Antibody Fv variants against a Staphylococcaceae N-acetyltransferase

Target, an N-acetyltransferase from Staphylococcaceae: MVEVKHSNHKFYVGESEDHVDAYMSYVPSGKQRIIIDHTEVGESLQGQGVGKQLVKAAVEYARENDLKILATCPFAKGVLEKTTEYHDVYQK

Starting antibody Fv: VH: QVQLVQSGAEVKKPGASVKVSCKAFGYTFTDYWMHWVRQAPGQGLEWVGWIYIYLGVPRYAQKFQGRVTMTRDTSISTAYMELSRLRSDDTAVYYCARPGSPGDSRILAYWGQGTMVTVSS VL: DIQMTQSPSSVSASVGDRVTIACQASQSILSSLNWYQQRPGKAPQLLIYKGTTLQSGVPSRFSGSGSGTDFTLTINSLQPEDFATYYCQQGHTRDLTFGGGTKLEIK

In silico complex, binder last:
Amino acid sequence: MVEVKHSNHKFYVGESEDHVDAYMSYVPSGKQRIIIDHTEVGESLQGQGVGKQLVKAAVEYARENDLKILATCPFAKGVLEKTTEYHDVYQK
Amino acid sequence: QVQLVQSGAEVKKPGASVKVSCKAFGYTFTDYWMHWVRQAPGQGLEWVGWIYIYLGVPRYAQKFQGRVTMTRDTSISTAYMELSRLRSDDTAVYYCARPGSPGDSRILAYWGQGTMVTVSS
Amino acid sequence: DIQMTQSPSSVSASVGDRVTIACQASQSILSSLNWYQQRPGKAPQLLIYKGTTLQSGVPSRFSGSGSGTDFTLTINSLQPEDFATYYCQQGHTRDLTFGGGTKLEIK
Repeated sequence: MVEVKHSNHKFYVGESEDHVDAYMSYVPSGKQRIIIDHTEVGESLQGQGVGKQLVKAAVEYARENDLKILATCPFAKGVLEKTTEYHDVYQK
Repeated sequence: QVQLVQSGAEVKKPGASVKVSCKAFGYTFTDYWMHWVRQAPGQGLEWVGWIYIYLGVPRYAQKFQGRVTMTRDTSISTAYMELSRLRSDDTAVYYCARPGSPGDSRILAYWGQGTMVTVSS
Repeated sequence: DIQMTQSPSSVSASVGDRVTIACQASQSILSSLNWYQQRPGKAPQLLIYKGTTLQSGVPSRFSGSGSGTDFTLTINSLQPEDFATYYCQQGHTRDLTFGGGTKLEIK
């Protein structure tokens, strides 16, 4: 289980926001929405479910802050579409 | 298939503004991000910013913050970049560029032909 | 911003040669490195994305390698149409940055 951190409009795994092993970035859109635009998982973390943990962190953040999530990133979009318990915040 | 057609060359004086257009063909315009990249004569490529077409949400390189505005008109599948308070070092070819897929916003697969903007007294 | 440093800035080579172009990032960009070809007077064209993947329609004599901070574009068996300037570009951050370019001149 990896620790997901949050800073500078990204959720990440790694030593710091400038030295990540994996991350998911978003763009704020007004006060009530974020757009997940990019996901990157380094080779050392592949096959460990890190991408899904990044999506989960984004969903939890959105719930805590009364936000909706729109995704252009194919990985995040796929996870959000398939995970019906996330549809309280996922905006298709 | 996919084609980006830009507006014609512009000659401007320092202090003026320019608005470059980029009309999209052959795909669903609102599904994709659009980037703007410029190239001064004899120089390399410089990213100006992007806009997510569906929502009209832009992001600008820090160097251009406060002088650039990126917009679009979805009814005519056209993106715009407006640069204000022009100076001579804004002389460049300005390109629009689209990602290869809706979700991979940072890989610039399709480019317009470029628009030469010349800023001179 | 992540700085991208290309080397060499220019290279002269003959048809049939193997040419290698390097790109170095100021910090790790994982595999988010793209390569573009720009022929004189033309818009750039995507060659390689995510470090190693060839764009559709790009000849197999082009290849990309590397990850982290050090990346390489290789052209095997250089052809006359490969006379161009080559740019790397990182997509790791929301603010994209390009390398300074490498001009390939054919003797």

The site lies mostly on the target's β-strands. The heavy chain (HC) covers a largely nonpolar patch made of target V27, I35, L70 and T72, using HC W33 from CDR-H1 and HC W50, HC Y52, HC Y54 and HC L55 from CDR-H2. From CDR-H3, HC R106 reaches a more polar group, target Y23, S25, D37 and H38. The light chain (LC) meets target Y23 and the acidic D18, D21 and E40, and also reaches N8 and H9.

All structures and binding effects here are computed, and none has been tested by experiment. Numbering runs sequentially along each chain, and residues without an HC or LC prefix belong to the target. Each candidate makes one replacement in the reference, meaning the best design so far, beginning with the starting Fv.

Candidate 1. Under HC W33M, predicted affinity for the target drops sharply. The tryptophan lies against I35, D37 and T72 and hydrogen-bonds to T72, whereas the methionine variant cannot be placed reliably on the target. A flexible thioether probably cannot stand in for the broad indole ring and its NH donor. The tryptophan stays.

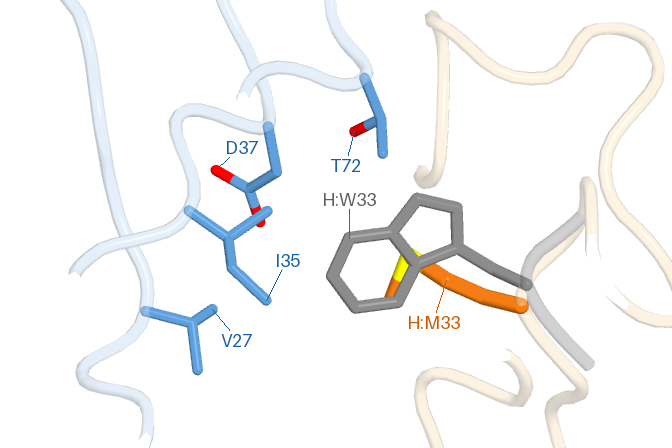
HC W33M, with the old side chain gray, the new one orange, and target V27, I35, D37 and T72 blue. Only one of the repeated predictions is pictured each time, with dashes for its possible hydrogen bonds; a bond that most other predictions lack is treated as absent in the text.

Candidate 2. With HC G103D in place, binding is expected to decrease relative to the reference. This CDR-H3 glycine makes a main-chain hydrogen bond with the backbone of T72. Aspartate loses that bond and rests against P74 in a target helix, so the added side chain may hinder the loop's close approach. The glycine is retained.

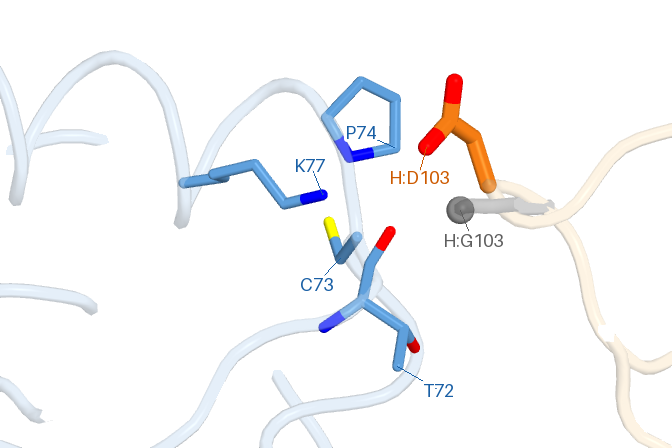
HC G103D beside target T72, C73, P74 and K77.

Candidate 3. In this binder, LC R94H is predicted to boost binding greatly. The CDR-L3 arginine hydrogen-bonds to N8 and to the backbone of N8 and H9. Histidine engages the strands instead, lying against Y26 and V27 and hydrogen-bonding to D37 and the Y26 backbone. Some hydrogen bonds disappear elsewhere: HC G103 to T72, HC R106 to Y23, and the LC S32 backbone to E40. A compact polar ring seated in the middle of the site apparently outweighs those losses. This variant becomes the reference.

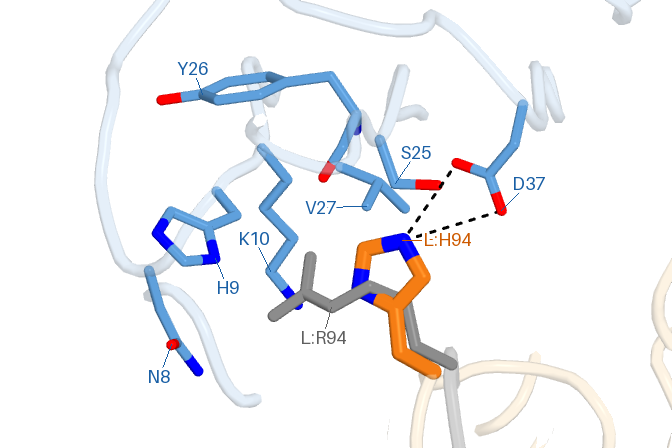
LC R94H among target N8, H9, Y26, V27 and D37.

Candidate 4. According to the prediction, the LC L30D variant binds far worse than the reference. The CDR-L1 leucine sits against V20, D21, Y23 and E40, while aspartate only grazes E17 and D18. The pose shifts: HC R106 leaves H38, LC Q27 no longer rests against D18, and LC S31 loses its backbone bond to E40. Contacts gained by HC Y54 with L70 and HC P102 with T72 do not compensate. The likely trouble is lost nonpolar surface together with a negative charge among acidic neighbors. The leucine stays.

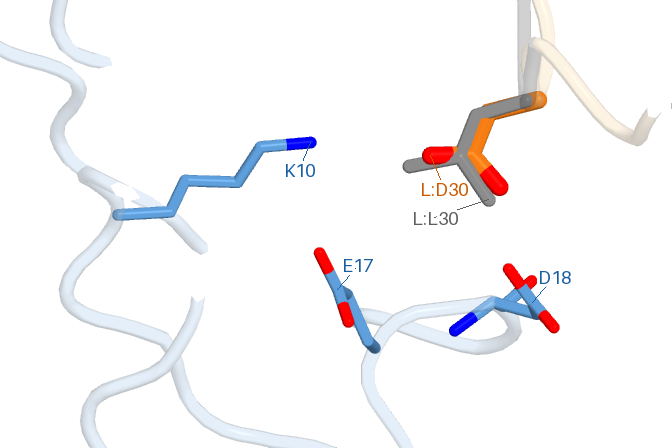
LC L30D near target K10, E17 and D18, with the old binder laid onto the new pose.

Candidate 5. For HC Y52I, modeled binding goes down. Tyrosine spans I35 and T72, but isoleucine reaches only I35. HC W33 also loses I35 and HC L55 loses R33, although HC R106 regains its hydrogen bond to Y23. The shorter, branched side chain seems to suit the patch chemically while covering too little of it. The reference is unchanged.

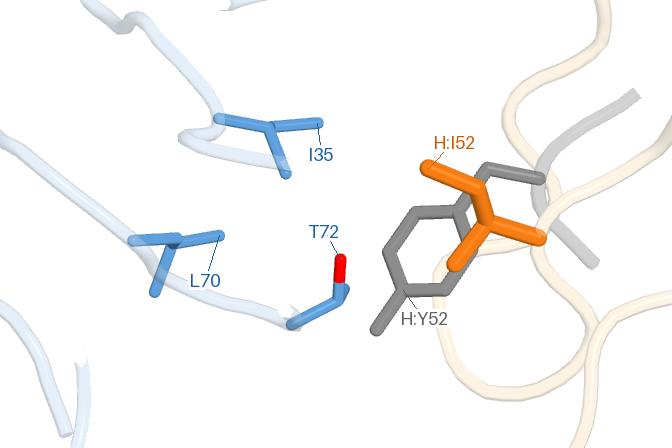
HC Y52I with target I35, L70 and T72.

Candidate 6. The LC I29K variant's predicted binding falls far short of the reference. Isoleucine makes only glancing contact with E40, and lysine lies against H19 in an altered pose. Losing so slight a contact hardly explains the drop. This CDR-L1 position commonly points inward to support the loop, so a charge here may disturb how its neighbors meet the target. The replacement is dropped.

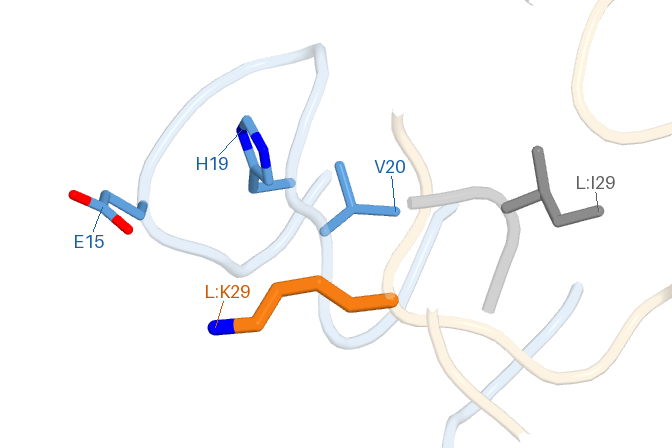
LC I29K near target E15, H19 and V20, with the old binder superposed on the new pose.

Candidate 7. Under HC Y52T, computed affinity falls steeply. The tyrosine covers I35 and T72, but with threonine there is no dependable model of the complex from which to read contacts. Threonine is smaller and more polar than isoleucine, which may explain why it fares worse still. The tyrosine remains.

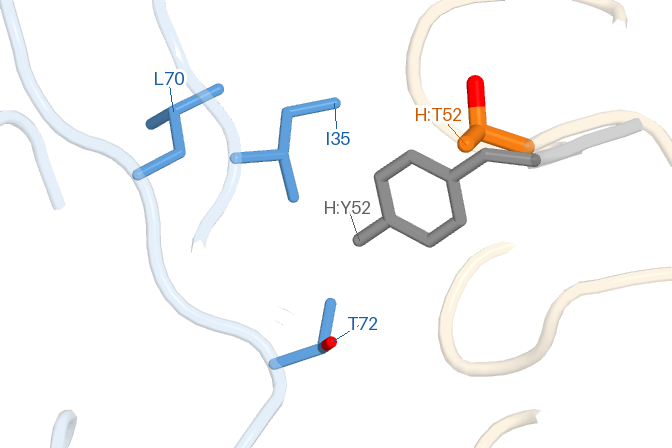
HC Y52T with target I35, L70 and T72.

Candidate 8. Once LC I29V is made, binding is expected to stay level with the reference. Valine, like isoleucine, only brushes E40. Both are branched and hydrophobic, so valine could support the loop in a way that lysine cannot. With no clear gain, the isoleucine is kept.

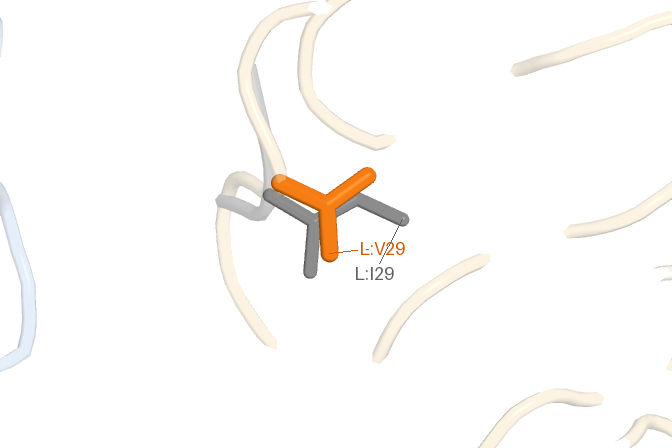
LC I29V, with no target residue close enough to be drawn.

Candidate 9. In this binder, LC G51A does not appreciably alter predicted binding. Neither glycine nor alanine at this CDR-L2 position keeps up any contact with the target, and the extra methyl group appears to be accommodated. It is not carried forward.

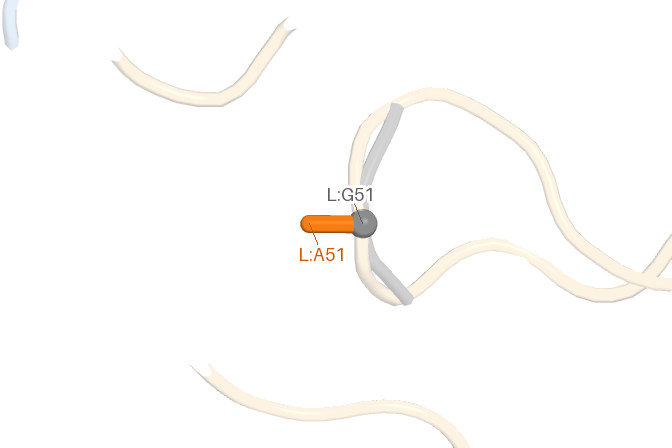
LC G51A, with no target residue within drawing range.

Candidate 10. The prediction has the LC Q27R variant binding about as well as the reference. Glutamine rests against D18 and hydrogen-bonds to its backbone. Arginine stays against D18 but forms a salt bridge instead, while HC Y52 and HC Y54 pick up contact with L70. Trading one polar interaction for another on a target loop, where water probably competes, seems to be an even exchange. The glutamine stays.

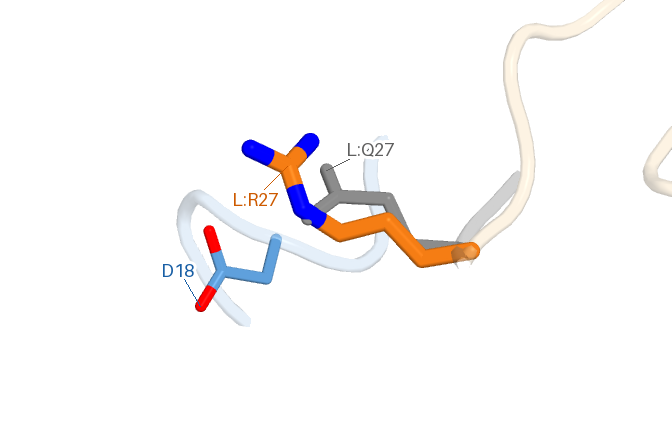
LC Q27R beside target D18.

Candidate 11. For HC D104E, predicted binding goes up. Neither acidic side chain holds a persistent contact with the target. HC Y54 gains contact with L70, but that also happens in candidate 10 without benefit, so the contacts do not explain the result. The longer side chain may influence the shape of CDR-H3. The replacement joins LC R94H in the new reference.

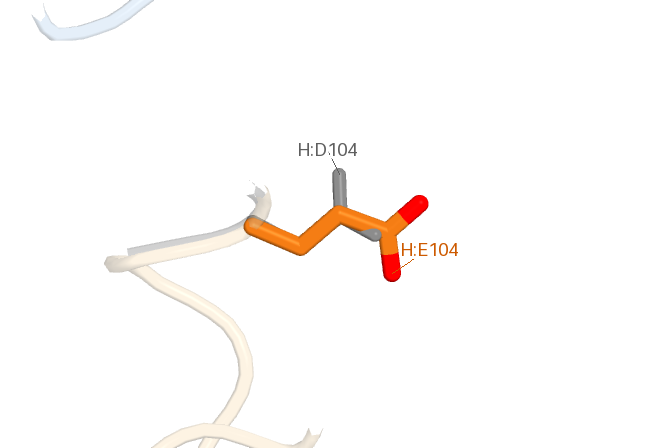
HC D104E, with no target residue near enough to appear.

Candidate 12. In modeled binding, the HC Y52N variant underperforms the reference by a wide margin. Without the ring over I35 and T72, the complex again has no trustworthy arrangement. Taken with isoleucine and threonine, asparagine suggests that this position needs a large, mostly nonpolar surface. The tyrosine is retained.

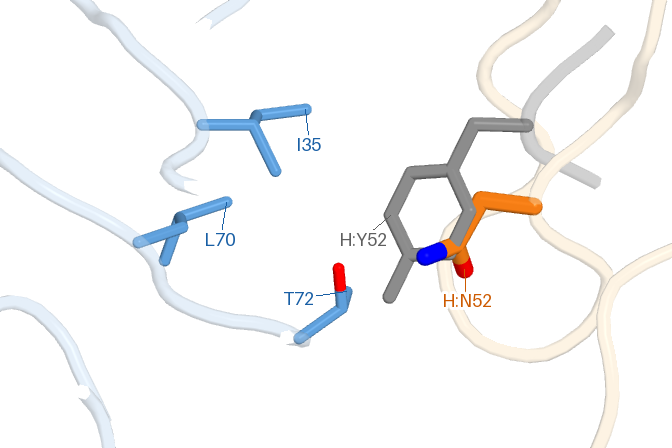
HC Y52N with target I35, L70 and T72.

Candidate 13. Under HC R106N, expected affinity goes down sharply. Arginine forms a salt bridge with D37, hydrogen-bonds to S25 and lies against H38, whereas asparagine has no lasting hold on the target. Elsewhere, HC W33 gains V27, HC L55 takes over L70 from HC Y54, and the HC P102 backbone bonds to T72. These adjustments apparently cannot make up for the missing reach and charge. The arginine stays.

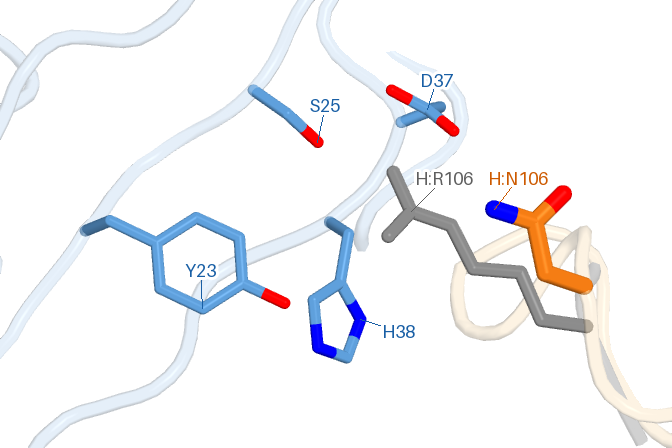
HC R106N with target Y23, S25, D37 and H38.

Candidate 14. With HC R106K, binding is expected to decrease greatly relative to the reference. Lysine preserves the salt bridge with D37 but loses S25 and H38, and contact with V27 passes from HC W50 to HC W33. Charge alone therefore looks insufficient: the flat guanidinium group can donate hydrogen bonds and offer a packing face in a way that an amine cannot. The reference stands.

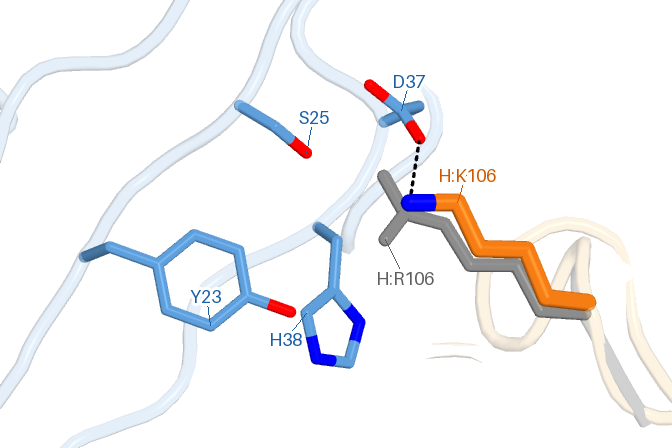
HC R106K with target Y23, S25, D37 and H38.

Candidate 15. In this binder, HC L55D leaves computed binding about where it is. Leucine leans on R33 and I35, while aspartate hydrogen-bonds to S29. HC W33 exchanges its packing against I35 and T72 for V27, HC W50 loses V27, and HC S105 gains a hydrogen bond to D37. The new polar interactions may roughly offset the lost packing. The leucine is kept.

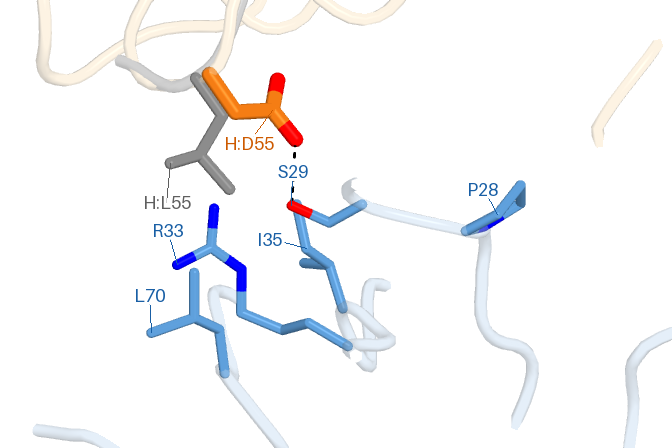
HC L55D among target P28, S29, R33, I35 and L70.

Candidate 16. According to the prediction, the HC S105M variant binds better than the reference. Serine and methionine both make only marginal contact with D37, but HC W33 now adds V27 to its partners. The benefit may be indirect, with the larger nonpolar side chain steadying CDR-H3 and its surroundings, though the contacts do not establish this. The replacement is carried into the new reference.

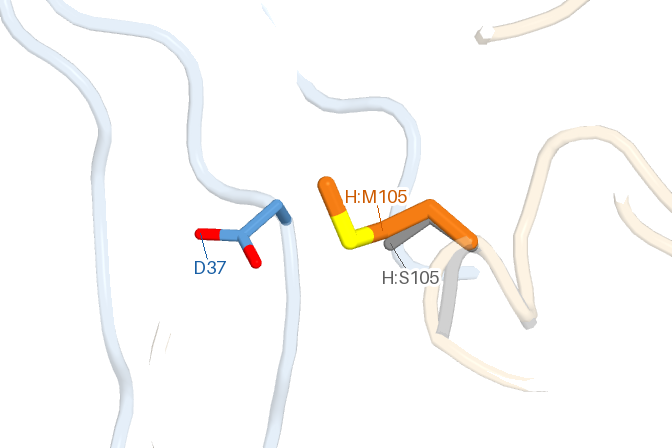
HC S105M beside target D37.

Candidate 17. For HC V57T, predicted binding essentially stays put. The CDR-H2 valine touches S29, and the similarly shaped threonine keeps that contact while adding a hydrogen bond to it. The bond may do little more than repay the cost of taking the hydroxyl out of water. The valine remains.

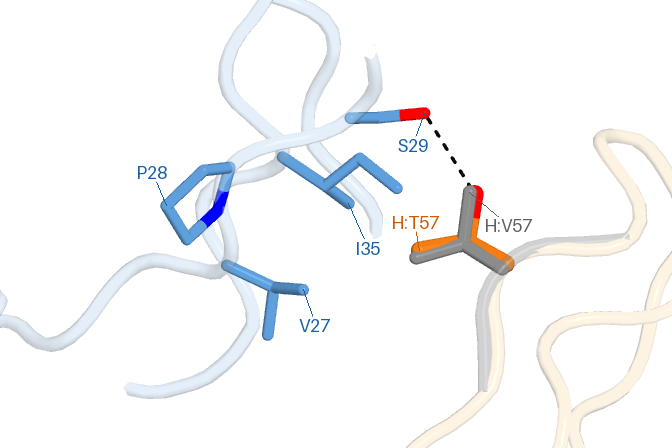
HC V57T near target V27, P28, S29 and I35.

Candidate 18. The HC R106Y variant's predicted binding lags far behind the reference. Here arginine hydrogen-bonds to Y23 and S25, pairs with D37 and rests against H38. Tyrosine keeps H38 but offers D37 only a hydrogen bond and loses the bonds to Y23 and S25. New contacts join HC M105 to D37, LC L30 to V20 and LC H92 to Y23, while HC W33 loses V27, HC V57 loses S29 and LC Q27 loses its bond to the D18 backbone. Bulk without charge seems no more adequate than lysine's charge alone, and the arginine stays.

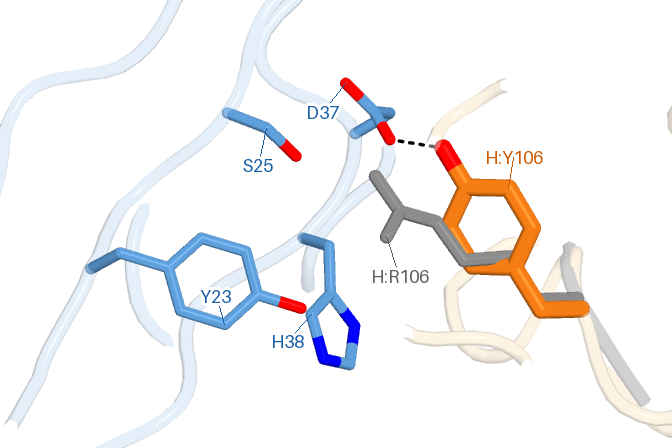
HC R106Y with target Y23, S25, D37 and H38.

The best design overall is candidate 16, which carries LC R94H, HC D104E and HC S105M. It is predicted to bind far better than the starting Fv, and its interface is modeled with confidence.

Final sequence: VH: QVQLVQSGAEVKKPGASVKVSCKAFGYTFTDYWMHWVRQAPGQGLEWVGWIYIYLGVPRYAQKFQGRVTMTRDTSISTAYMELSRLRSDDTAVYYCARPGSPGEMRILAYWGQGTMVTVSS VL: DIQMTQSPSSVSASVGDRVTIACQASQSILSSLNWYQQRPGKAPQLLIYKGTTLQSGVPSRFSGSGSGTDFTLTINSLQPEDFATYYCQQGHTHDLTFGGGTKLEIK

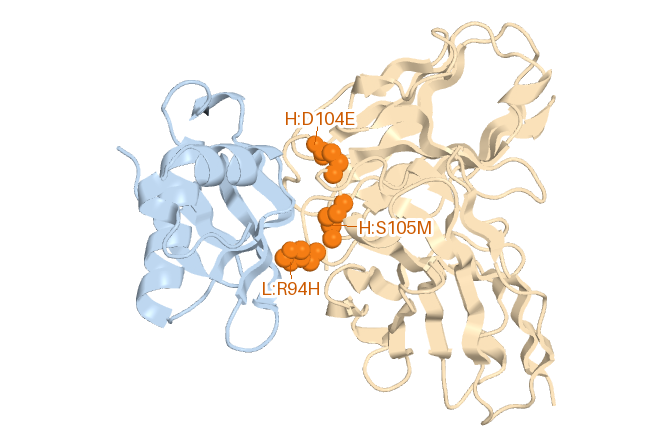
The whole final complex, with the target pale blue, the binder pale orange, and side chains that differ from the start shown as orange spheres.

Against this target, the predictions favor broad aromatic side chains over V27, I35, L70 and T72, above all HC W33 and HC Y52. HC W50 and HC Y54 complete that cover, though neither is varied here. Around D37 they favor arginine at HC 106, which combines charge, hydrogen bonding and packing, and histidine at LC 94, which links D37 with Y26 and V27. Against Y23 and E40, leucine is preferred to aspartate at LC 30, with a branched hydrophobic residue next door at LC 29. LC S31, LC S32 and LC H92 supply the hydrogen bonds to that part of the site.

Glutamate at HC 104 and methionine at HC 105 are also favored, probably for indirect reasons, while LC 27, LC 51, HC 55 and HC 57 tolerate the alternatives tried. The changes to avoid, as far as the predictions go, are smaller side chains at HC 33 or HC 52, a substitute for HC R106 even as close as lysine, aspartate at HC 103, lysine at LC 29, and a negative charge at LC 30 facing the target's acidic residues.